The starting design is a 74-residue helical minibinder set against a phosphoglycerate dehydrogenase-like enzyme from Actinomycetes. All structures here are modeled, so every effect on binding is a prediction, not a measurement.

Target sequence: MDSRRTADTGRKFSAGSPPVPTAGAGAGGTGNETVRERLGHASVATAPSARRPPDLVVLHAGEPPPGMDAVEKDPRVGSVRHATAAELPRALPGADALLVWDLFSDALTANWAFADRLRWVHAATAGVDHLMFEGLVDSGVVVTNSRGVFDQPMAEYVLGLVLCFAKDFPATVDLRRRRVWRHRETERIAGRHALVVGTGGIGRAVARQLRAVGMTVEGVGRVARDGDPDLGRVTASPDIHDALPRADYVILAAPLTDATRGLIDAAALGRMRATARLVNVGRGPLVVQDDLVEALRRGDLAGAALDVFETEPLPETSPLWDAPGVIVSPHMSGDAAGWRDELFRLFADNLDRFLDGREPRNVVDKRRGYVSGS

Starting binder: SAEELIRRLLEALRRGAKSGDEWYSAFEELKERGFSISSIFRRLMREARESGDSPDLLDAIARSFLWYFDDEEW

In silico complex, binder last:
């Protein structure tokens, strides 16, 4: 399920939110289940607020979220108070919910004393280190984040690149420019196999989309496993050479770490099928660029679509510009129009859950500082 | 200094680099010095706003931090 989809057609505001959690017992692995148990389940969490519509504060830096008109007109919502960081001390008393639309703002930290009724904080960012201060961590306040907003757009970008290769669109564009009328057969992607490197939200969204169009998938991640709901078999990254020969498409959507730097080097490229294509929407140094250029020149793989590079902008002197079978894009796979609308849509869905007493999405484990269990 | 690293990161973004060598060098050094991702973002945005950088650049900075991969993503 892609929780980041824009589905706001006006029906997402009917759900309430869970009660304010108290933090788990200590550092470590307490997850959403522990938070839920301390708050009670969704029905307990929302029952006391039924008599008074909740008050919402929207913290922003001068540009409020799109779509607030609908929220302000919703009869299930009490007041909506817009505030900058400087106005937050005046706005916070009595608020049940806070939207941190001022990205990464630490204003709540400085003004925690005024948050006397707060039950829920929604961050418009995936990272929430700005909210993980002692007062909030030790409180019963539920924190939600905006992880996954770019999952669907980036998955669409990957699917587009896969189809560009399968349908030979780069060659067709070139033939059109040269005014050459040349019929040729293209490839089906149904029944083809993708190896998705990176088992986070972006990698899972890629897996779901590729499966939806008839491909099979498997994953590469930090920890091997079977039966992943989106990825099926997951191979641990040190064993990637065992998985590479099975793939028609290798998709890189992993972070850059000591373990993933240079994961795709000459040895890895040599394990790929000569007909395979590489897609990198992760980070440039996941691939040893010189090794890739040489492998493409030898025909060790059929092509590569690269959105990220060791040096950005890609230097004009780079051999990648002229490497056979290469698609170059300028780090734009996450640059889909309407991303602010997508951030708002996620908030609006959680507001709907809050108003209806349902469990919200993206509940942060306040001891870990991120959403657990994914 | 941290201010110098922030200026280097901003200059990289002004040139259109979102994750190249200069960007990573500055960003990772800040993290090694103990700066949180949110702190780096706030300092970067403050510098960009004080310099009068365009709304388009401010949006590009925001996007680069919103879809940033981290260790939990894999």
């Amino acid at each position: 399920m892609d929780s980041r989809r824009t589905a706001d057609t006006g029906r997402k505001f009917s759900a309430g939110s869970p009660p304010v959690p108290t933090a788990g017992a200590g550092a470590g692995g307490t997850g959403n289940e522990t938070v839920r148990e301390r708050l009670g389940h969704a029905s307990v969490a929302t029952a006391p607020s039924a008599r008074r519509p909740p008050d919402l504060v929207v913290l922003h830096a001068g540009e409020p979220p799109p779509g607030m008109d609908a929220v302000e007109k919703d009869p299930r919502v009490g007041s909506v108070r817009h505030a900058t960081a400087a106005e937050l001390p005046r706005a916070l008393p009595g608020a049940d919910a806070l939207l941190v639309w001022d990205l990464f703002s630490d204003a709540l930290t400085a003004n925690w004393a005024f948050a006397d009724r707060l039950r829920w904080v929604h961050a418009a960012t995936a990272g929430v280190d700005h909210l993980m201060f002692e007062g909030l961590v030790d409180s019963g306040v539920v924190v939600t984040n905006s992880r996954g907003v770019f999952d669907q757009p980036m998955a669409e970008y990957v699917l587009g690149l896969v189809l560009c290769f399968a349908k030979d669109f780069p060659a067709t564009v070139d033939l059109r420019r040269r005014r050459v009328w040349r019929h040729r057969e293209t490839e089906r992607i149904a029944g083809r196999h993708a190896l998705v490197v990176g088992t986070g939200g972006i990698g899972r969204a890629v897996a779901r989309q590729l499966r939806a169009v008839g491909m099979t998938v498997e994953g590469v991640g930090r920890v091997a496993r079977d039966g992943d709901p989106d990825l099926g078999r997951v191979t641990a990254s040190p064993d990637i050479h065992d998985a590479l020969p099975r793939a028609d498409y290798v998709i890189l959507a992993a972070p850059l770490t000591d373990a993933t730097r240079g994961l795709i080097d000459a040895a890895a490229l040599g394990r790929m099928r000569a007909t395979a294509r590489l897609v990198n929407v992760g980070r440039g140094p996941l691939v040893v660029q010189d090794d890739l250029v040489e492998a493409l020149r030898r025909g060790d793989l059929a092509g590569a679509a690269l959105d990220v590079f060791e040096t950005e902008p890609l230097p004009e002197t780079s051999p990648l510009w002229d490497a056979p079978g290469v698609i170059v894009s300028p780090h734009m796979s996450g640059d889909a129009a309407g991303w602010r609308d997508e951030l708002f849509r996620l908030f609006a869905d959680n507001l709907d859950r809050f108003l209806d007493g349902r469990e919200p999405r993206n509940v942060v484990d306040k001891r870990r500082g991120y959403v657990s269990g994914s | 200094s941290a201010e110098e690293l922030i200026r280097r990161l901003l200059e990289a973004l002004r040139r259109g680099a979102k994750s190249g060598d200069e960007w990573y060098s500055a960003f990772e050094e800040l993290k090694e010095r103990g700066f949180s991702i949110s702190s780096i973002f706030r300092r970067l945005m403050r510098e960009a706003r004080e310099s009068g950088d365009s709304p388009d650049l401010l949006d590009a900075i925001a996007r680069s931090f919103l879809w940033y991969f981290d260790d939990e993503e894999w």

The binder's helix 3 rests on the target's Phe104 and Asp129, while helix 4 lies along the target's Phe150 and Trp339. An early binder loop reaches the target's Glu312 and His331, and the binder's terminal Trp74 nestles among target loops. Each round tests binder substitutions against the incumbent, the best design so far.

## Round 1

Q: What do S38D and R42K do in helix 3?

A: The variant scores far below the incumbent, and no reliable bound arrangement emerges. In the incumbent, the binder's Ser38 hydrogen-bonds to the target's Asp129, and its Arg42 forms a salt bridge with the target's Asp106. Placing one acid beside another plausibly causes repulsion, though the shorter lysine may also contribute.

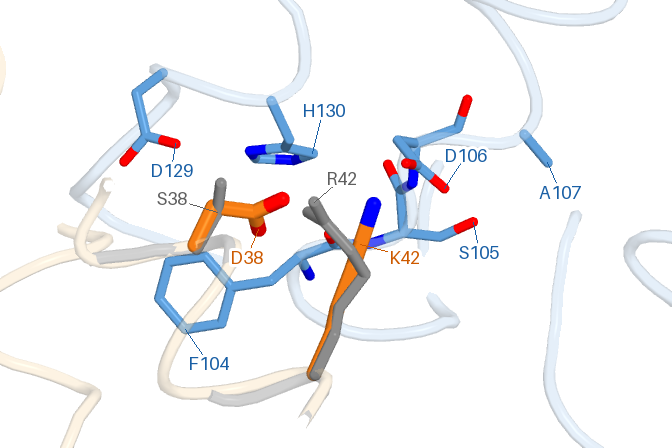
S38D and R42K are overlaid on the earlier pose near target Phe104, Asp106 and Asp129, with old side chains gray, new ones orange and target residues blue. Throughout, dashed lines are the polar contacts of just the one model drawn; only those that persist from model to model count as bonds in the text.

## Round 2

Q: How do the aromatic swaps F69Y and W74Y fare?

A: Computed binding goes down sharply. The binder's Phe69 leaves a largely nonpolar patch around the target's Ile202 and Pro255; as tyrosine, it hydrogen-bonds to the target's Asp129 instead. At the binder's tip, Tyr74 keeps the target's Ala254 and Pro255 but loses tryptophan's other contacts, including Thr199 and Arg222. The smaller ring probably fills that pocket poorly.

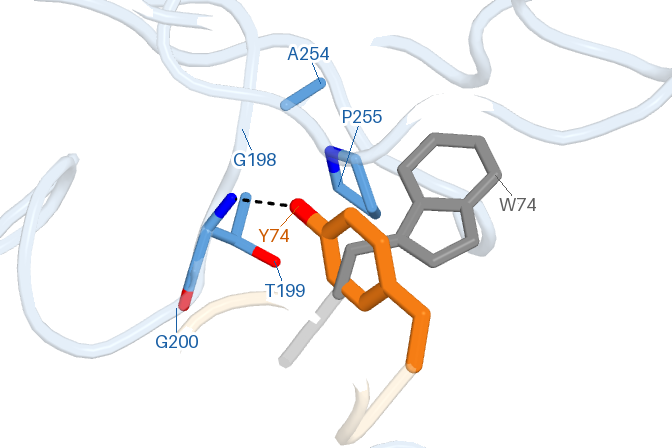
W74Y is shown near target Thr199, Ala254 and Pro255, with the old binder overlaid on the new pose.

## Round 3

Q: What follows from F41N with L66V?

A: The pair is predicted to be harmful. Both binder positions lose the target's Leu103, Val66 also lets go of the target's Trp339, and the binder shifts. New contacts with the target's Leu343 and Ala126 apparently cannot make up for shrinking two hydrophobic side chains.

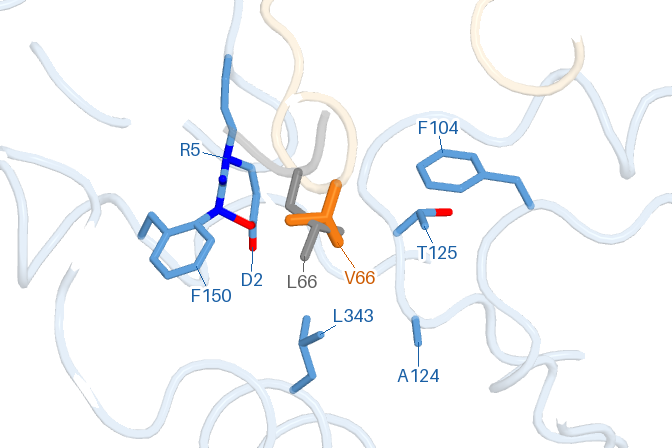
L66V is shown among target Phe104, Thr125, Phe150 and Leu343.

## Round 4

Q: What happens with F41W and E72F?

A: This design comes out behind in the prediction. The binder's Trp41 retains the target's Leu103 and Phe104, but Phe72 moves into the patch around the target's Ile202 and Pro255, where the incumbent puts Phe69. The binder repositions, and its Ser36 loses the target's Asp129. The added rings seem to rearrange the interface without strengthening it.

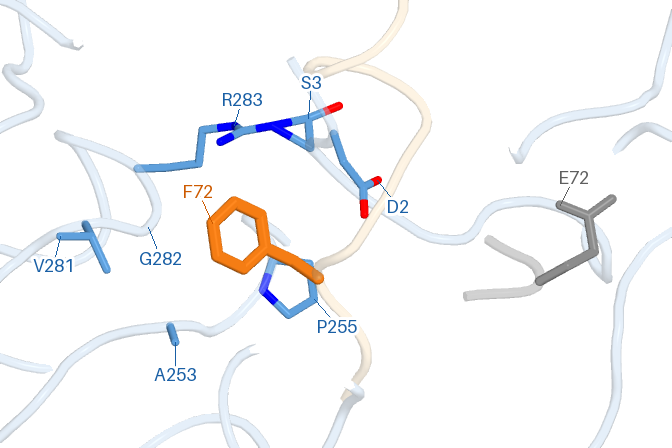
E72F is shown near target Ala253, Pro255 and Arg283, with the old binder overlaid on the new pose.

## Round 5

Q: Where do Y24D and F69W leave the design?

A: It is far inferior by the score. The binder's Tyr24 lies against the target's Leu256 and hydrogen-bonds to Arg283, whereas the short aspartate only grazes them. The binder's Trp69 ends up by the target's Ala126 and Arg147. Like tyrosine earlier, it abandons the phenylalanine's patch, which may not accommodate a larger ring.

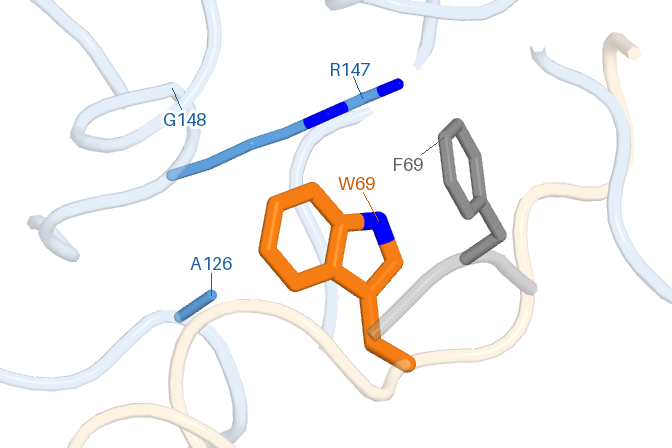
F69W is shown near target Ala126, Arg147 and Gly148, with the old binder overlaid on the new pose.

## Round 6

Q: What is the effect of K18R and W67L?

A: Computed binding goes up, and both substitutions enter the incumbent. The binder's Leu67 keeps the target's Phe150 and Met154, trading His331 for Gly334. The binder's Arg18 still holds the target's Glu312 and His331, though this model lacks lysine's salt bridge to Asp335. Leucine may fit the hydrophobic surface more easily than tryptophan, but neither change is tested alone.

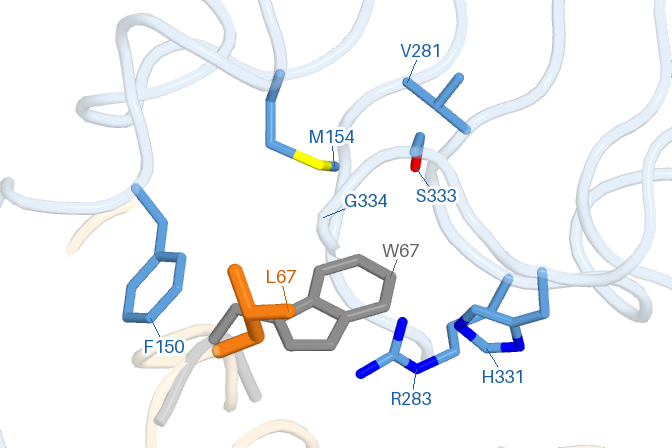
W67L is shown beside target Phe150, Met154, His331 and Gly334.

## Round 7

Q: How does S38D perform alongside L67I?

A: The combination scores well below the incumbent. The binder's Ile67 touches the same target residues as leucine. Its Asp38 hydrogen-bonds to the target's His130 but sits close to the negative Asp129, and its Arg42 loses packing against the target's Asp106. Charge repulsion is the likelier cause, consistent with round 1.

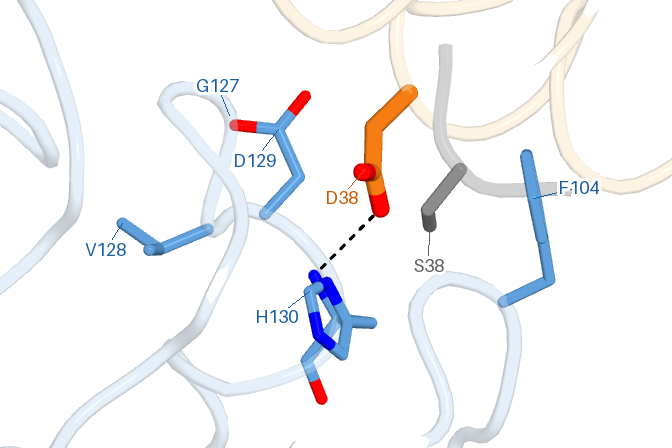
S38D is shown next to target Phe104, Asp129 and His130.

## Round 8

Q: What comes of D21Y with D59P?

A: They are predicted to be very harmful. The binder gives up two salt bridges, from Asp21 to the target's Arg261 and from Asp59 to the target's Arg340. Tyr21 rests on Arg261 without complementing its charge, while Pro59 only brushes the target's Trp339 and may distort helix 4.

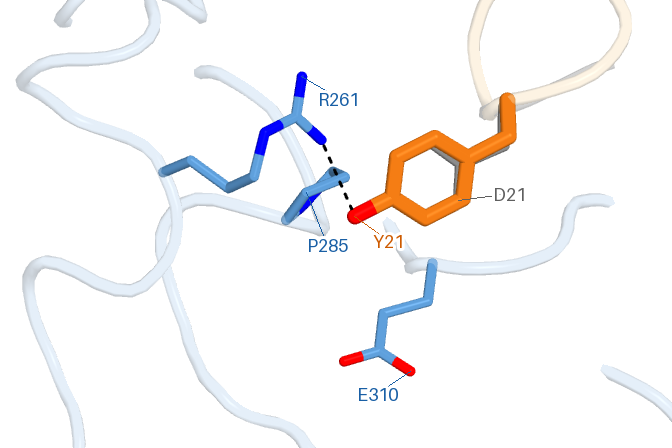
D21Y is shown near target Arg261, Pro285 and Glu310.

## Round 9

Q: What about R15Y and G16I, where helix 1 ends?

A: The variant falls far behind in the prediction, with no dependable placement on the target. Both original residues merely skim the target's Pro313, so contacts do not explain the result. Glycine may permit a turn in the binder that branched isoleucine resists.

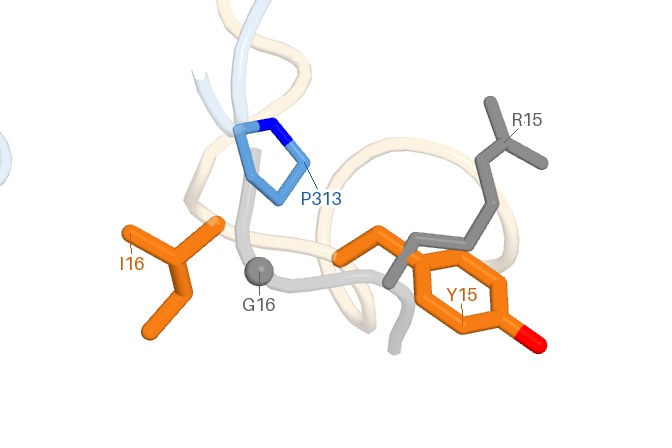
R15Y and G16I are overlaid on the earlier pose near target Pro313.

## Round 10

Q: How do W23F and R63I compare with the incumbent?

A: The variant is superior by the score, and both substitutions carry forward. The binder's Ile63 gives up arginine's salt bridge to the target's Asp335, keeps Trp339 and gains Phe150, a sensible setting for a hydrophobic side chain. The binder's Tyr68 also picks up the target's Arg283 and His331. Neither residue at binder position 23 touches the target consistently, although an indirect contribution remains possible.

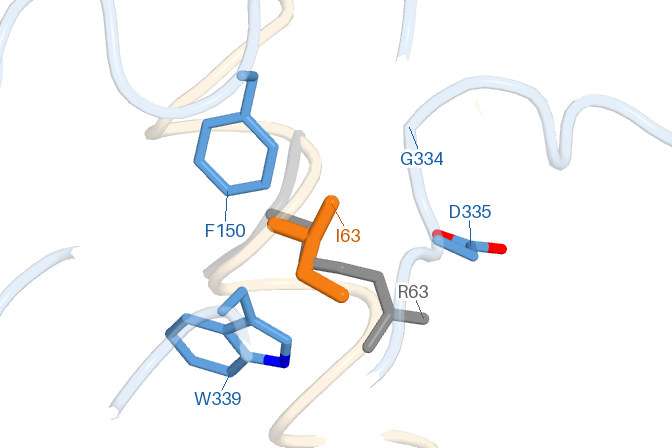
R63I is shown among target Phe150, Asp335 and Trp339.

## Round 11

Q: What results from R18K and L67F?

A: Computed binding drops steeply. Lys18 matches the contacts of the binder's Arg18, which in this incumbent include the salt bridge to the target's Asp335. Phe67 keeps the target's Phe150 and Met154, but the binder shifts and its Tyr68 loses the target's Arg283 and His331. A rigid ring at position 67 may crowd the site.

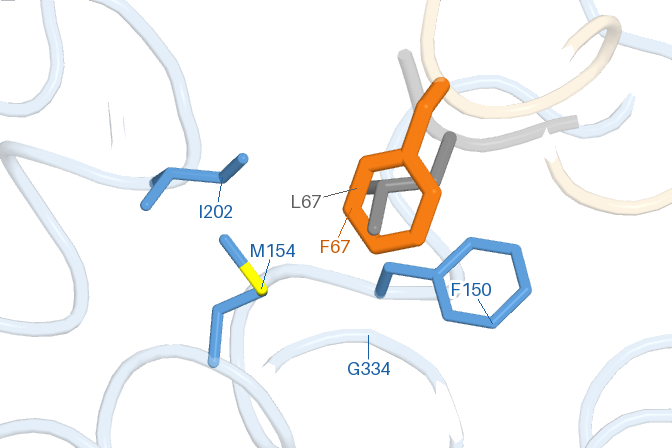
L67F is shown beside target Phe150, Met154, Ile202 and Gly334.

## Round 12

Q: How do A62E and D70N turn out?

A: The design scores far below the incumbent. The binder's Glu62 gains a salt bridge to the target's Arg340, but also brings charge against the hydrophobic Leu103, Phe104 and Trp339, probably at a cost. The binder's Asn70 loosens aspartate's contact with the target's Ala126, and its Tyr68 loses the hydrogen bond to the target's Arg283.

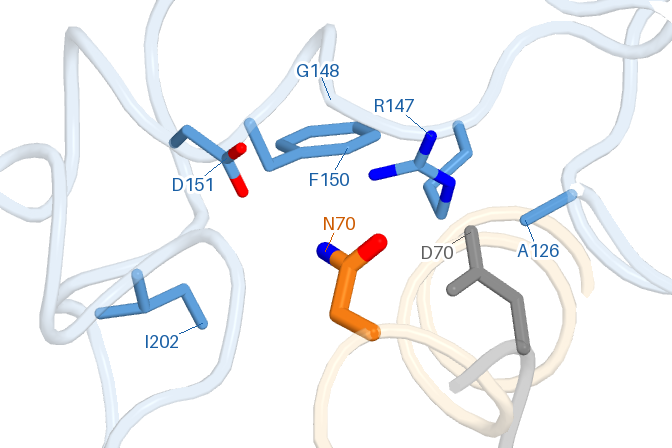
D70N is shown near target Ala126, Arg147 and Phe150, with the old binder overlaid on the new pose.

## Round 13

Q: What happens when D70N is paired with D71N?

A: The pair is predicted to be strongly harmful, and the model finds no convincing complex. In the incumbent, the binder's Asp70 touches the target's Ala126, and its Asp71 grazes the target's Arg147. Losing negative charge near that arginine could matter, but such light contacts leave the cause uncertain.

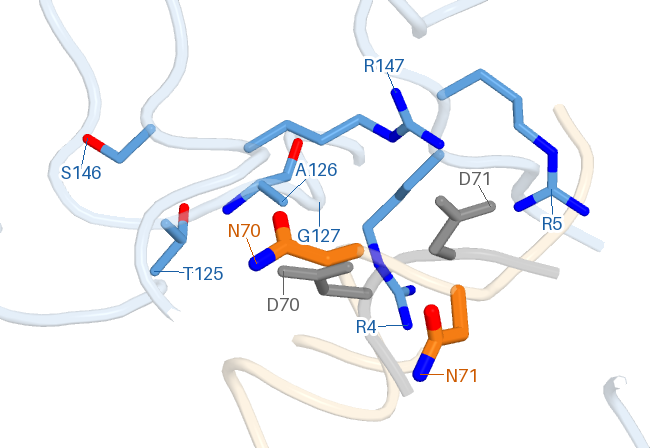
D70N and D71N are overlaid on the earlier pose near target Ala126 and Arg147.

## What the target wants

The best design comes from round 10 and carries K18R, W23F, R63I and W67L. It scores above the start, and its interface is modeled with confidence.

Final binder: SAEELIRRLLEALRRGARSGDEFYSAFEELKERGFSISSIFRRLMREARESGDSPDLLDAIAISFLLYFDDEEW

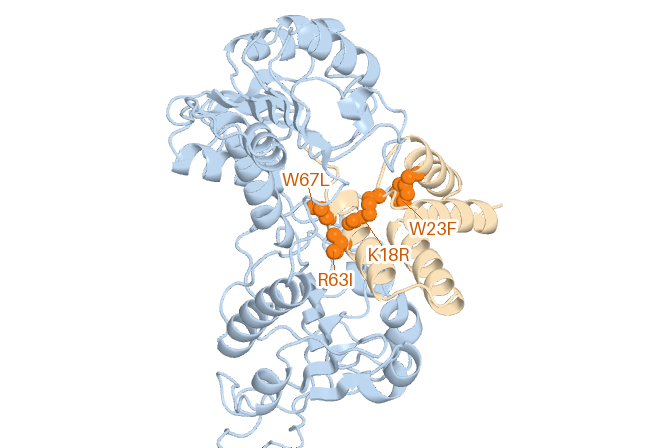
The final complex shows the target in pale blue, the binder in pale orange and the changed side chains as orange spheres.

The predictions favor aliphatic side chains at binder positions 63, 66 and 67 against the target's Phe150 and its neighbors Trp339 and Met154. They also favor the binder's Phe41 on the target's Leu103 and Phe104, its Tyr24 and Tyr68 at the target's Arg283, and a large Trp74 in the loop pocket.

Around this core, the preferred design pairs the binder's Arg18, Asp21, Arg42 and Asp59 with the target's Asp335, Arg261, Asp106 and Arg340, respectively, and keeps a small, neutral Ser38 beside the target's Asp129.

Because substitutions come in pairs, individual effects remain inferences. Still, the predictions argue against acids at binder positions 38 or 62, larger rings at 69, an aromatic at 67, bulk at Gly16, proline in helix 4 and neutralizing Asp70.